# Redesigning an antibody against a mouse LCCL domain

The target was the LCCL domain of mouse cysteine-rich secretory protein LCCL domain-containing 1: TVQAVTCETTVEQLCPFHKPASHCPRVYCPRNCMQSNPHYARVIGTRIYSDLSSICRAAVHAGVVRNHGGYVDVMPVDKRKMYTASFQNGIFSESLQNPTGGK

The starting binder was an antibody Fv: VH: QITLKESGPTLVKPTQTLTLTCTVSGFSPTYNLDHWIRQPPGKALEWLGVISDTGHKLYNAAFMSRLTITKDNSKNQVVLTMNNMDPVDTATYYCARSTTSILYFAYWGQGTLVTVSS VL: DIQMTQSPSSLSASVGDRVTITCKASQDINDFLAWYQQKPGKAPKLLIYDADDLHTGVPDRFSGSGYGTDFTFTISSLQPEDIATYFCQQARKNPLTFGQGTKLEIK

The site on the target comprised helical M34 and Q35, plus loop residues S36 to H39, R66, A85 to G90, F92 and E94. Numbering runs sequentially along each chain, and binder residues are marked heavy or light.

All structures and binding outcomes here came from computational prediction, not measurement. Each variant was compared with the baseline, the best design so far. Initially that was the starting antibody, which could not be placed reliably on the target.

## Heavy L to F at 103, light K to S at 93

Heavy L to F at position 103, with light K to S at position 93, was disfavored by the calculation. Neither design had a dependable pose, so contacts could not explain why.

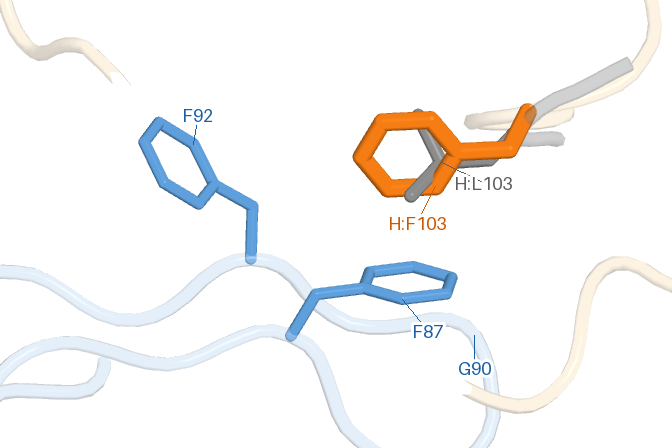
Heavy L (gray) to F (orange) at position 103, with target F87, G90 and F92 in blue. Each close-up shows one of several predicted models, with close polar atoms joined by dashes; the text goes by what most predictions agree on, which may be fewer bonds.

## Light R to Q at 92

The calculation disfavored light R to Q at position 92. The swap removed a positive charge, but the antibody's placement remained too uncertain to interpret.

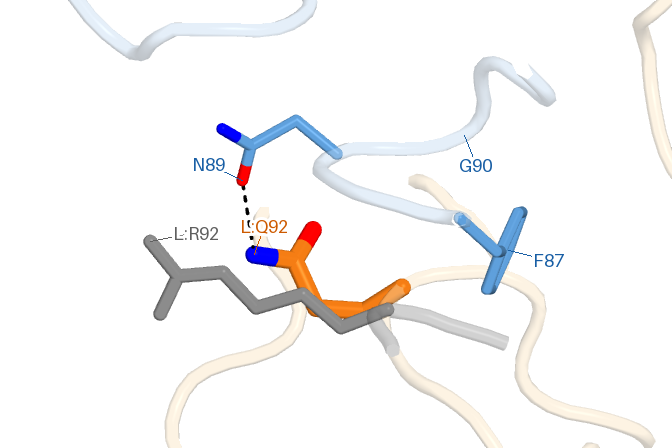
Light R to Q at position 92, with target F87, N89 and G90.

## Heavy Y to H at 31

Heavy Y to H at position 31 was disfavored too. The smaller ring brought no reliable pose, and the starting design remained the baseline.

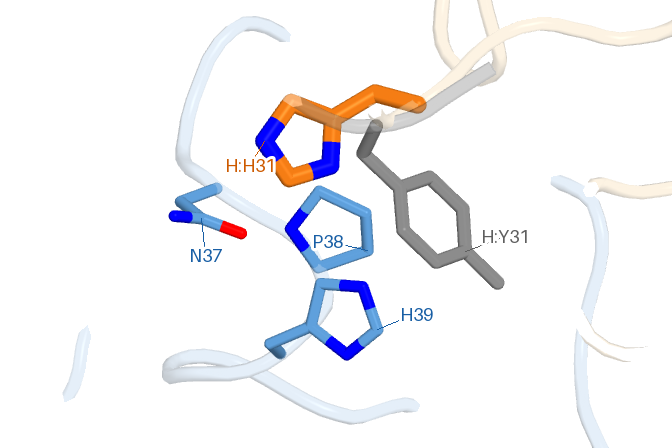
Heavy Y to H at position 31, with target N37, P38 and H39.

## Heavy L to V at 103, light A to M at 91

Heavy L to V at position 103, with light A to M at position 91, was favored by the calculation and became the baseline. A credible pose emerged, with heavy V103 against target M34 and light M91 against target F87. Methionine's long, flexible side chain may have reached a ring that alanine could not, though the variant did not separate the two swaps.

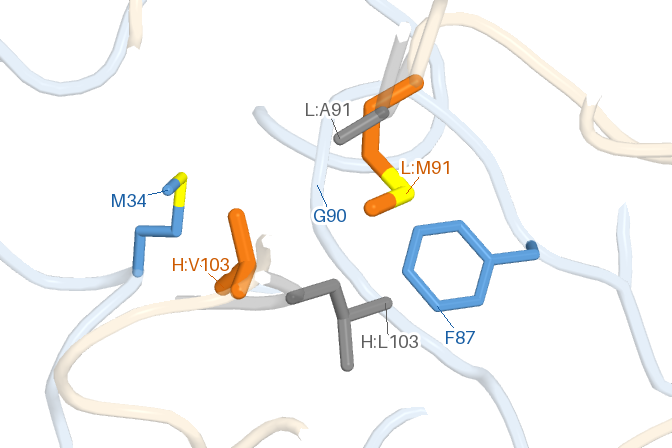
The heavy V103 and light M91 swaps, with target M34, F87 and G90.

## Heavy T to G at 100, V to F at 103

Two heavy swaps, T to G at position 100 and V to F at position 103, were disfavored together. Heavy F103 reached beyond target M34 to F87 and G90. However, heavy T100 had rested on target P38, whereas glycine only grazed target Q35, and heavy H56 lost its hydrogen bond to target E94. The added packing apparently did not compensate.

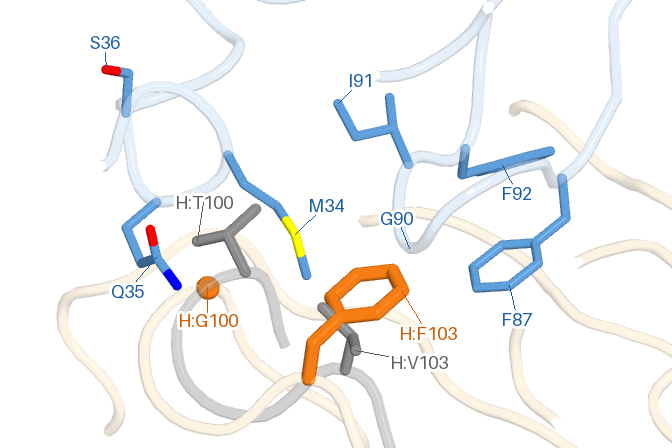
The heavy G100 and F103 swaps, with target M34, Q35, F87 and G90.

## Light N to F at 30, F to Y at 32

Light N to F at position 30, with light F to Y at position 32, was neither favored nor disfavored, and neither swap was kept. Light F30 leaned on target R66, which asparagine had only brushed, while either ring at light 32 met target N89. Closer contact brought no clear predicted benefit.

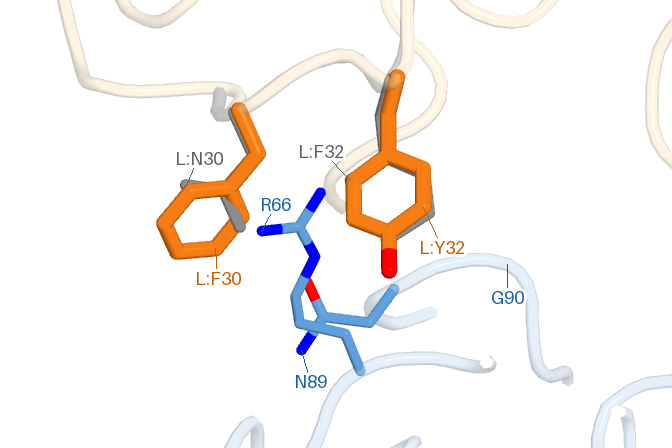
The light F30 and Y32 swaps, with target R66, N89 and G90.

## Light M to A at 91, R to Q at 92

Light M to A at position 91, with light R to Q at position 92, was strongly disfavored by the calculation. The pose became unreliable. Previously, light M91 had contacted target F87, and light R92 had hydrogen-bonded to target N89, partly backbone to backbone. Disturbing these neighbors together may have loosened the light CDR3 loop's hold.

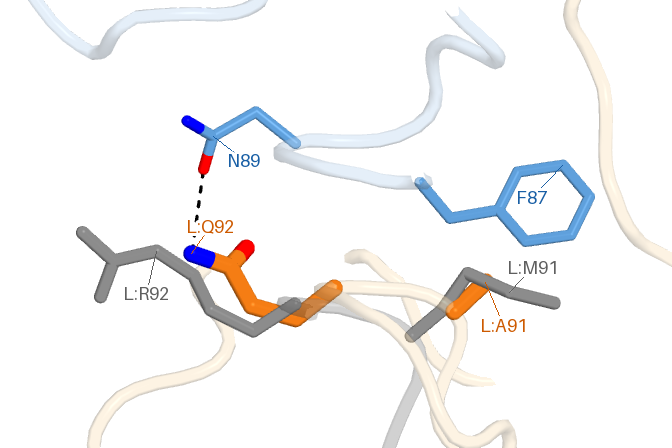
The light A91 and Q92 swaps, with target F87 and N89.

## Heavy L to W at 33

Heavy L to W at position 33 was favored by the calculation and carried forward. Leucine had touched only target F92, while tryptophan spanned target P38 and F92. Heavy H35 also met target F92 as heavy S52 and H56 left it. A broad aromatic face plausibly suited the target's proline and phenylalanine rings.

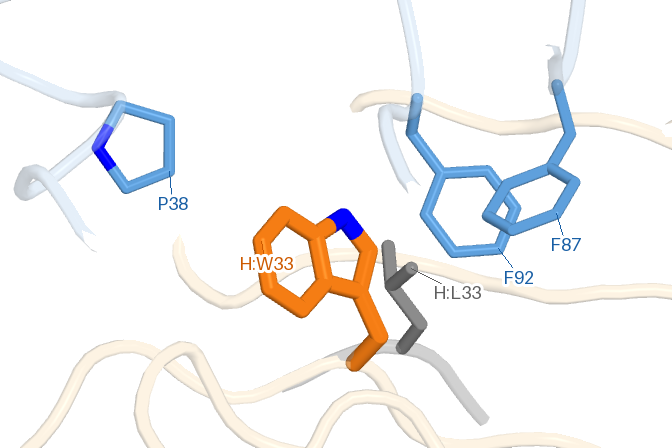
Heavy L to W at position 33, with target P38, F87 and F92.

## Heavy Y to M at 31

Heavy Y to M at position 31 was disfavored. Methionine still lay against target P38, and light Y67 gained packing with target R66. But heavy H35 left target F92, heavy T100 left target P38, and heavy H56 lost its hydrogen bond to target E94. Tyrosine may have helped position the surrounding loops.

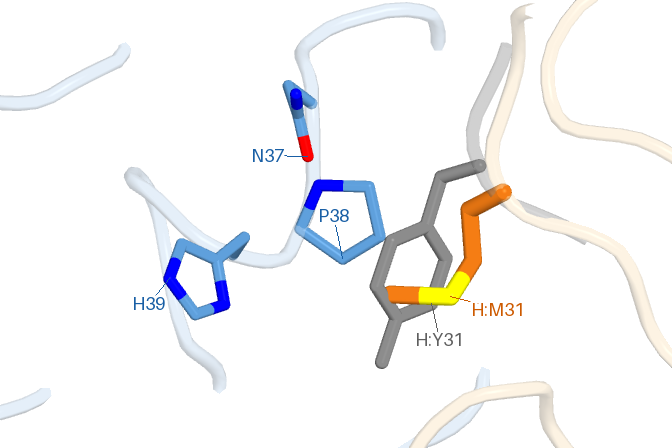
Heavy Y to M at position 31, with target N37, P38 and H39.

## Heavy L to Q at 58, light M to I at 91

Combining heavy L to Q at position 58 with light M to I at position 91 was heavily disfavored. No trustworthy pose remained. Heavy L58 had nestled against target A85, S86, F87 and F92, and light M91 had shared that F87 contact. Polar glutamine, branched isoleucine or both may have fitted this largely nonpolar patch poorly.

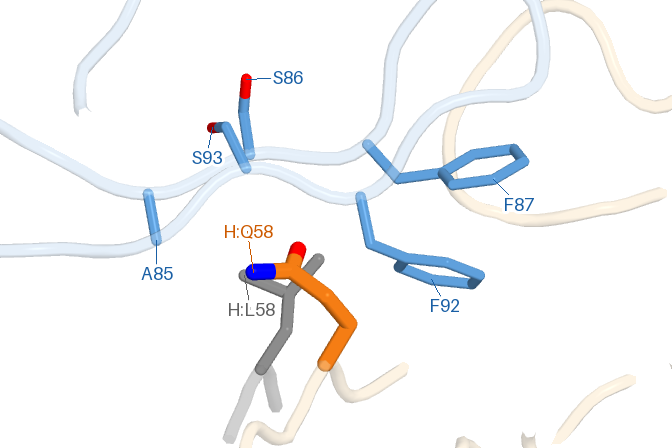
Heavy L to Q at position 58, with target A85, S86, F87 and F92.

## Light M to I at 91, R to L at 92

Light M to I at position 91, with light R to L at position 92, was strongly disfavored. The contacts with target F87 and N89 gave way to an uncertain placement. Isoleucine has less reach than methionine, and leucine's side chain cannot hydrogen-bond, so hydrophobicity alone seemed insufficient here.

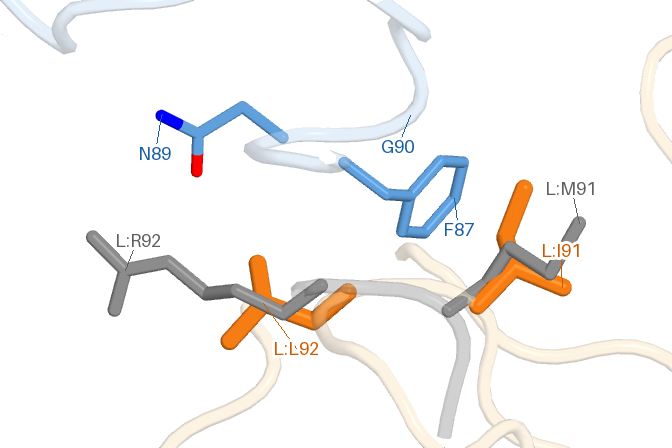
The light I91 and L92 swaps, with target F87, N89 and G90.

## Heavy T to D at 100

Heavy T to D at position 100 was disfavored by the calculation. Its contact shifted from target P38 to N37, while light F32 picked up target M34. Charged aspartate lacks threonine's methyl group and was probably a poorer partner for proline.

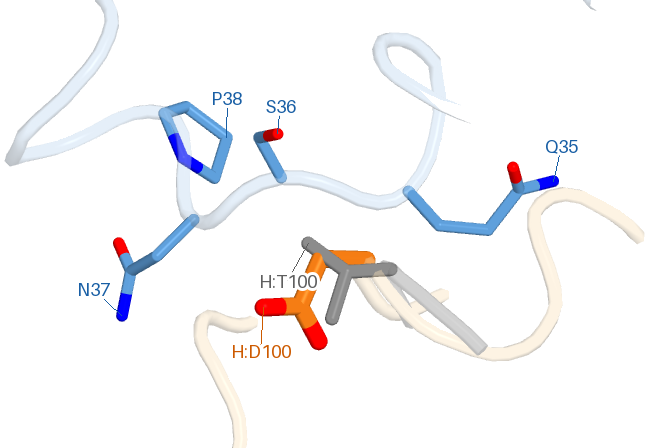
Heavy T to D at position 100, with target Q35, N37 and P38.

## Heavy H to K at 56, L to V at 58

Heavy H to K at position 56, with heavy L to V at position 58, was disfavored by a wide margin. The antibody could no longer be placed reliably. Heavy H56 had hydrogen-bonded to target E94, and although lysine offered a complementary charge, the pair may have sacrificed histidine's geometry or leucine's reach toward target F87 and F92.

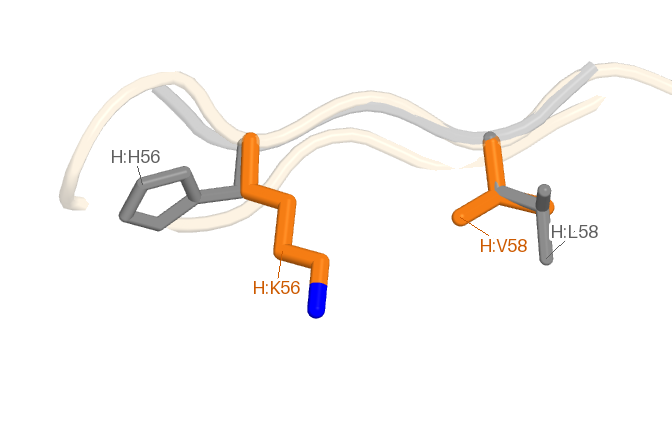
The heavy K56 and V58 swaps, with the old binder overlaid on the new pose and no target residue near enough to draw.

## Heavy W to F at 33, light K to M at 93

Heavy W to F at position 33, with light K to M at position 93, was favored by the calculation, and both entered the baseline. Heavy F33 kept target F92 but released P38. Light M93 only skimmed target F87, much as lysine had skimmed target F87 and Q88. Heavy T100 gained a backbone hydrogen bond to target Q35. The smaller ring may have let the loops settle, but neither swap was tested alone.

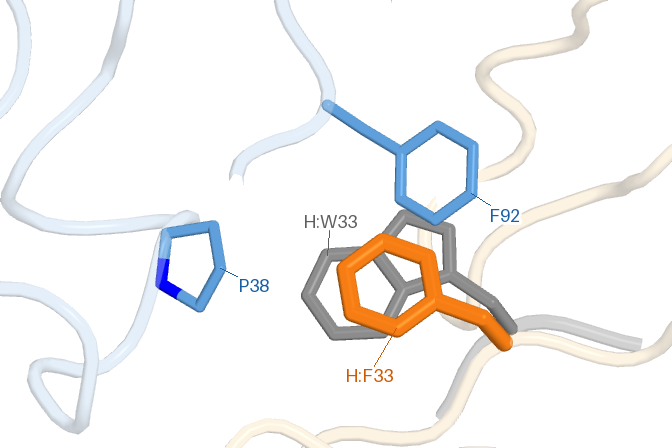
Heavy W to F at position 33, with target P38 and F92.

## Heavy T to Y at 100, light M to A at 91

Heavy T to Y at position 100, with light M to A at position 91, was sharply disfavored. No dependable pose survived. Tyrosine may have crowded target Q35 and P38, where threonine had fitted, while alanine removed the side chain that had reached target F87.

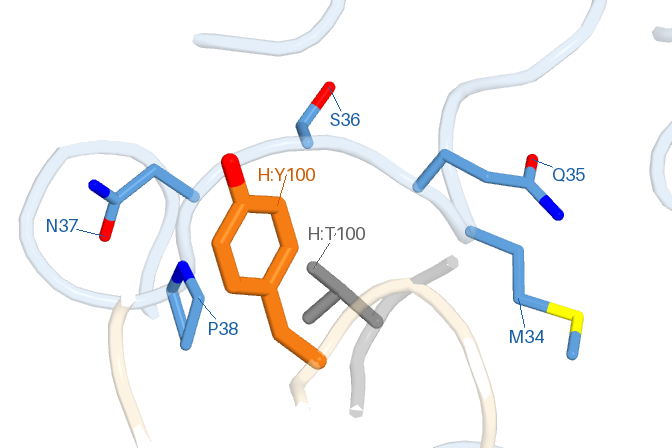
Heavy T to Y at position 100, with target M34 through P38.

## Heavy L to Y at 58, V to H at 103

Heavy L to Y at position 58, with heavy V to H at position 103, was strongly disfavored. Heavy Y58 kept target S86 and F92 but lost A85 and F87, while heavy H103 pressed against target M34.

New contacts elsewhere, including hydrogen bonds to target S93 and R66, apparently could not offset the losses. These included light D31's salt bridge with target R66, light N94's backbone hydrogen bond with target F87, and heavy T100's contact with target P38.

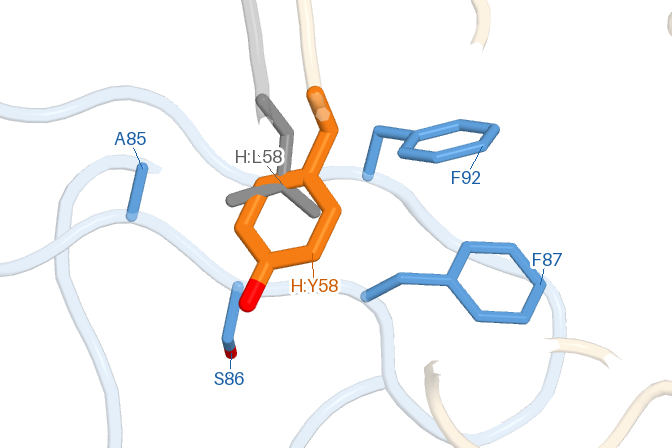
Heavy L to Y at position 58, with target A85, S86, F87 and F92.

## Heavy H to V at 35

Heavy H to V at position 35 was disfavored by the calculation. Histidine had touched target F92, whereas valine, probably too short, made no lasting contact. Heavy Y31 and V103 gained packing, but heavy T100 lost its hydrogen bond to target Q35, and light N94 its packing against target F87.

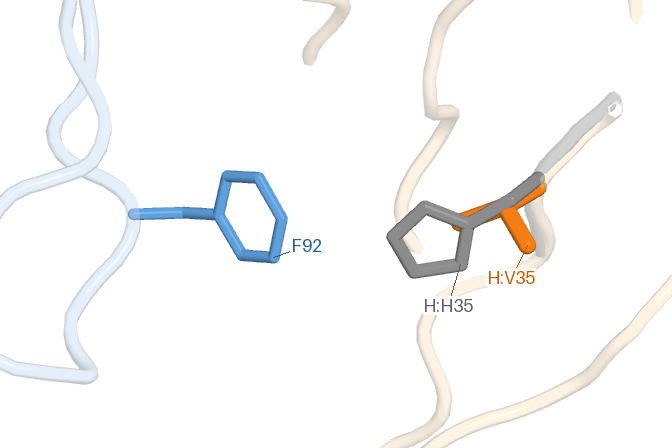
Heavy H to V at position 35, with target F92.

## Heavy L to Y at 58

On its own, heavy L to Y at position 58 was strongly disfavored. Tyrosine retained target A85, S86 and F92 but lost F87. Heavy T100's hydrogen bond to target Q35 also disappeared, despite extra packing on target M34 and F92. Both tyrosine variants gave up this position's contact with target F87, suggesting that leucine's fit there mattered.

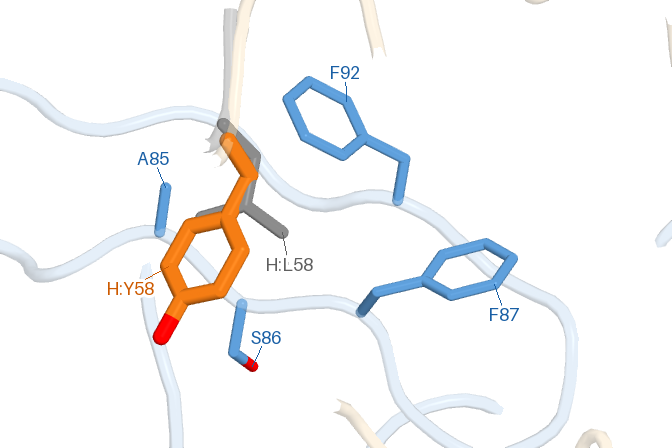
Heavy L to Y at position 58, with target A85, S86, F87 and F92.

## Heavy T to G at 100, light M to A at 91

Heavy T to G at position 100, with light M to A at position 91, was heavily disfavored by the calculation. Glycine let go of target Q35 and P38, and alanine traded target F87 for a faint touch on G90. Heavy W47 reached target F87 and heavy S101 engaged target M34, but light D31 lost its salt bridge to target R66. The rearrangement seemed a poor substitute for the trimmed side chains.

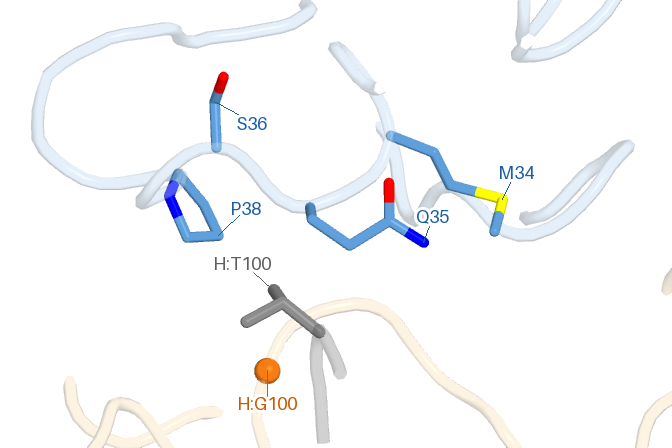
Heavy T to G at position 100, with target M34, Q35, S36 and P38.

## The final design

The best design overall was: VH: QITLKESGPTLVKPTQTLTLTCTVSGFSPTYNFDHWIRQPPGKALEWLGVISDTGHKLYNAAFMSRLTITKDNSKNQVVLTMNNMDPVDTATYYCARSTTSIVYFAYWGQGTLVTVSS VL: DIQMTQSPSSLSASVGDRVTITCKASQDINDFLAWYQQKPGKAPKLLIYDADDLHTGVPDRFSGSGYGTDFTFTISSLQPEDIATYFCQQMRMNPLTFGQGTKLEIK

It differed from the start by heavy L to F at position 33, heavy L to V at position 103, light A to M at position 91 and light K to M at position 93. The calculation strongly favored it over the starting antibody, although confidence in its predicted interface was moderate.

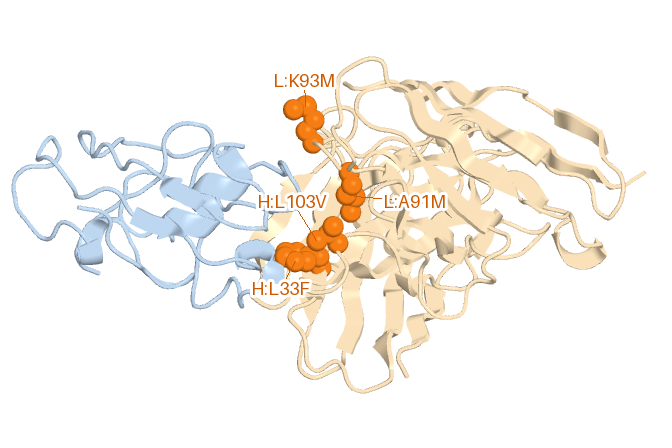
The final complex, with the target pale blue, the binder pale orange and the changed side chains as orange spheres.

## What this target wants from a binder

The predictions favored closely fitted packing around target F87 and F92. That meant leucine at heavy 58 touching both rings, methionine at light 91 against target F87, and an aromatic residue at heavy 33 plus histidine at heavy 35 against target F92. Light L96 and heavy V50 completed this patch. Every variant that replaced light M91 was strongly disfavored, though each carried a second swap.

Around that core, the favored design offered polar partners: light R92 hydrogen-bonded to target N89, light N94 to the backbone of target F87, and acidic light D31 paired with target R66. Heavy H56 lay against target E94. Tyrosine at heavy 31 and compact threonine at heavy 100 covered target P38, with the threonine also engaging target Q35.

The predictions argued against tyrosine at heavy 58, valine at heavy 35, aspartate at heavy 100, and histidine or methionine at heavy 31. Rings at heavy 103 were disfavored too, but were tested only alongside other swaps. New contacts tended not to pay when they came at the expense of the packing on target F87 or the surrounding polar bonds.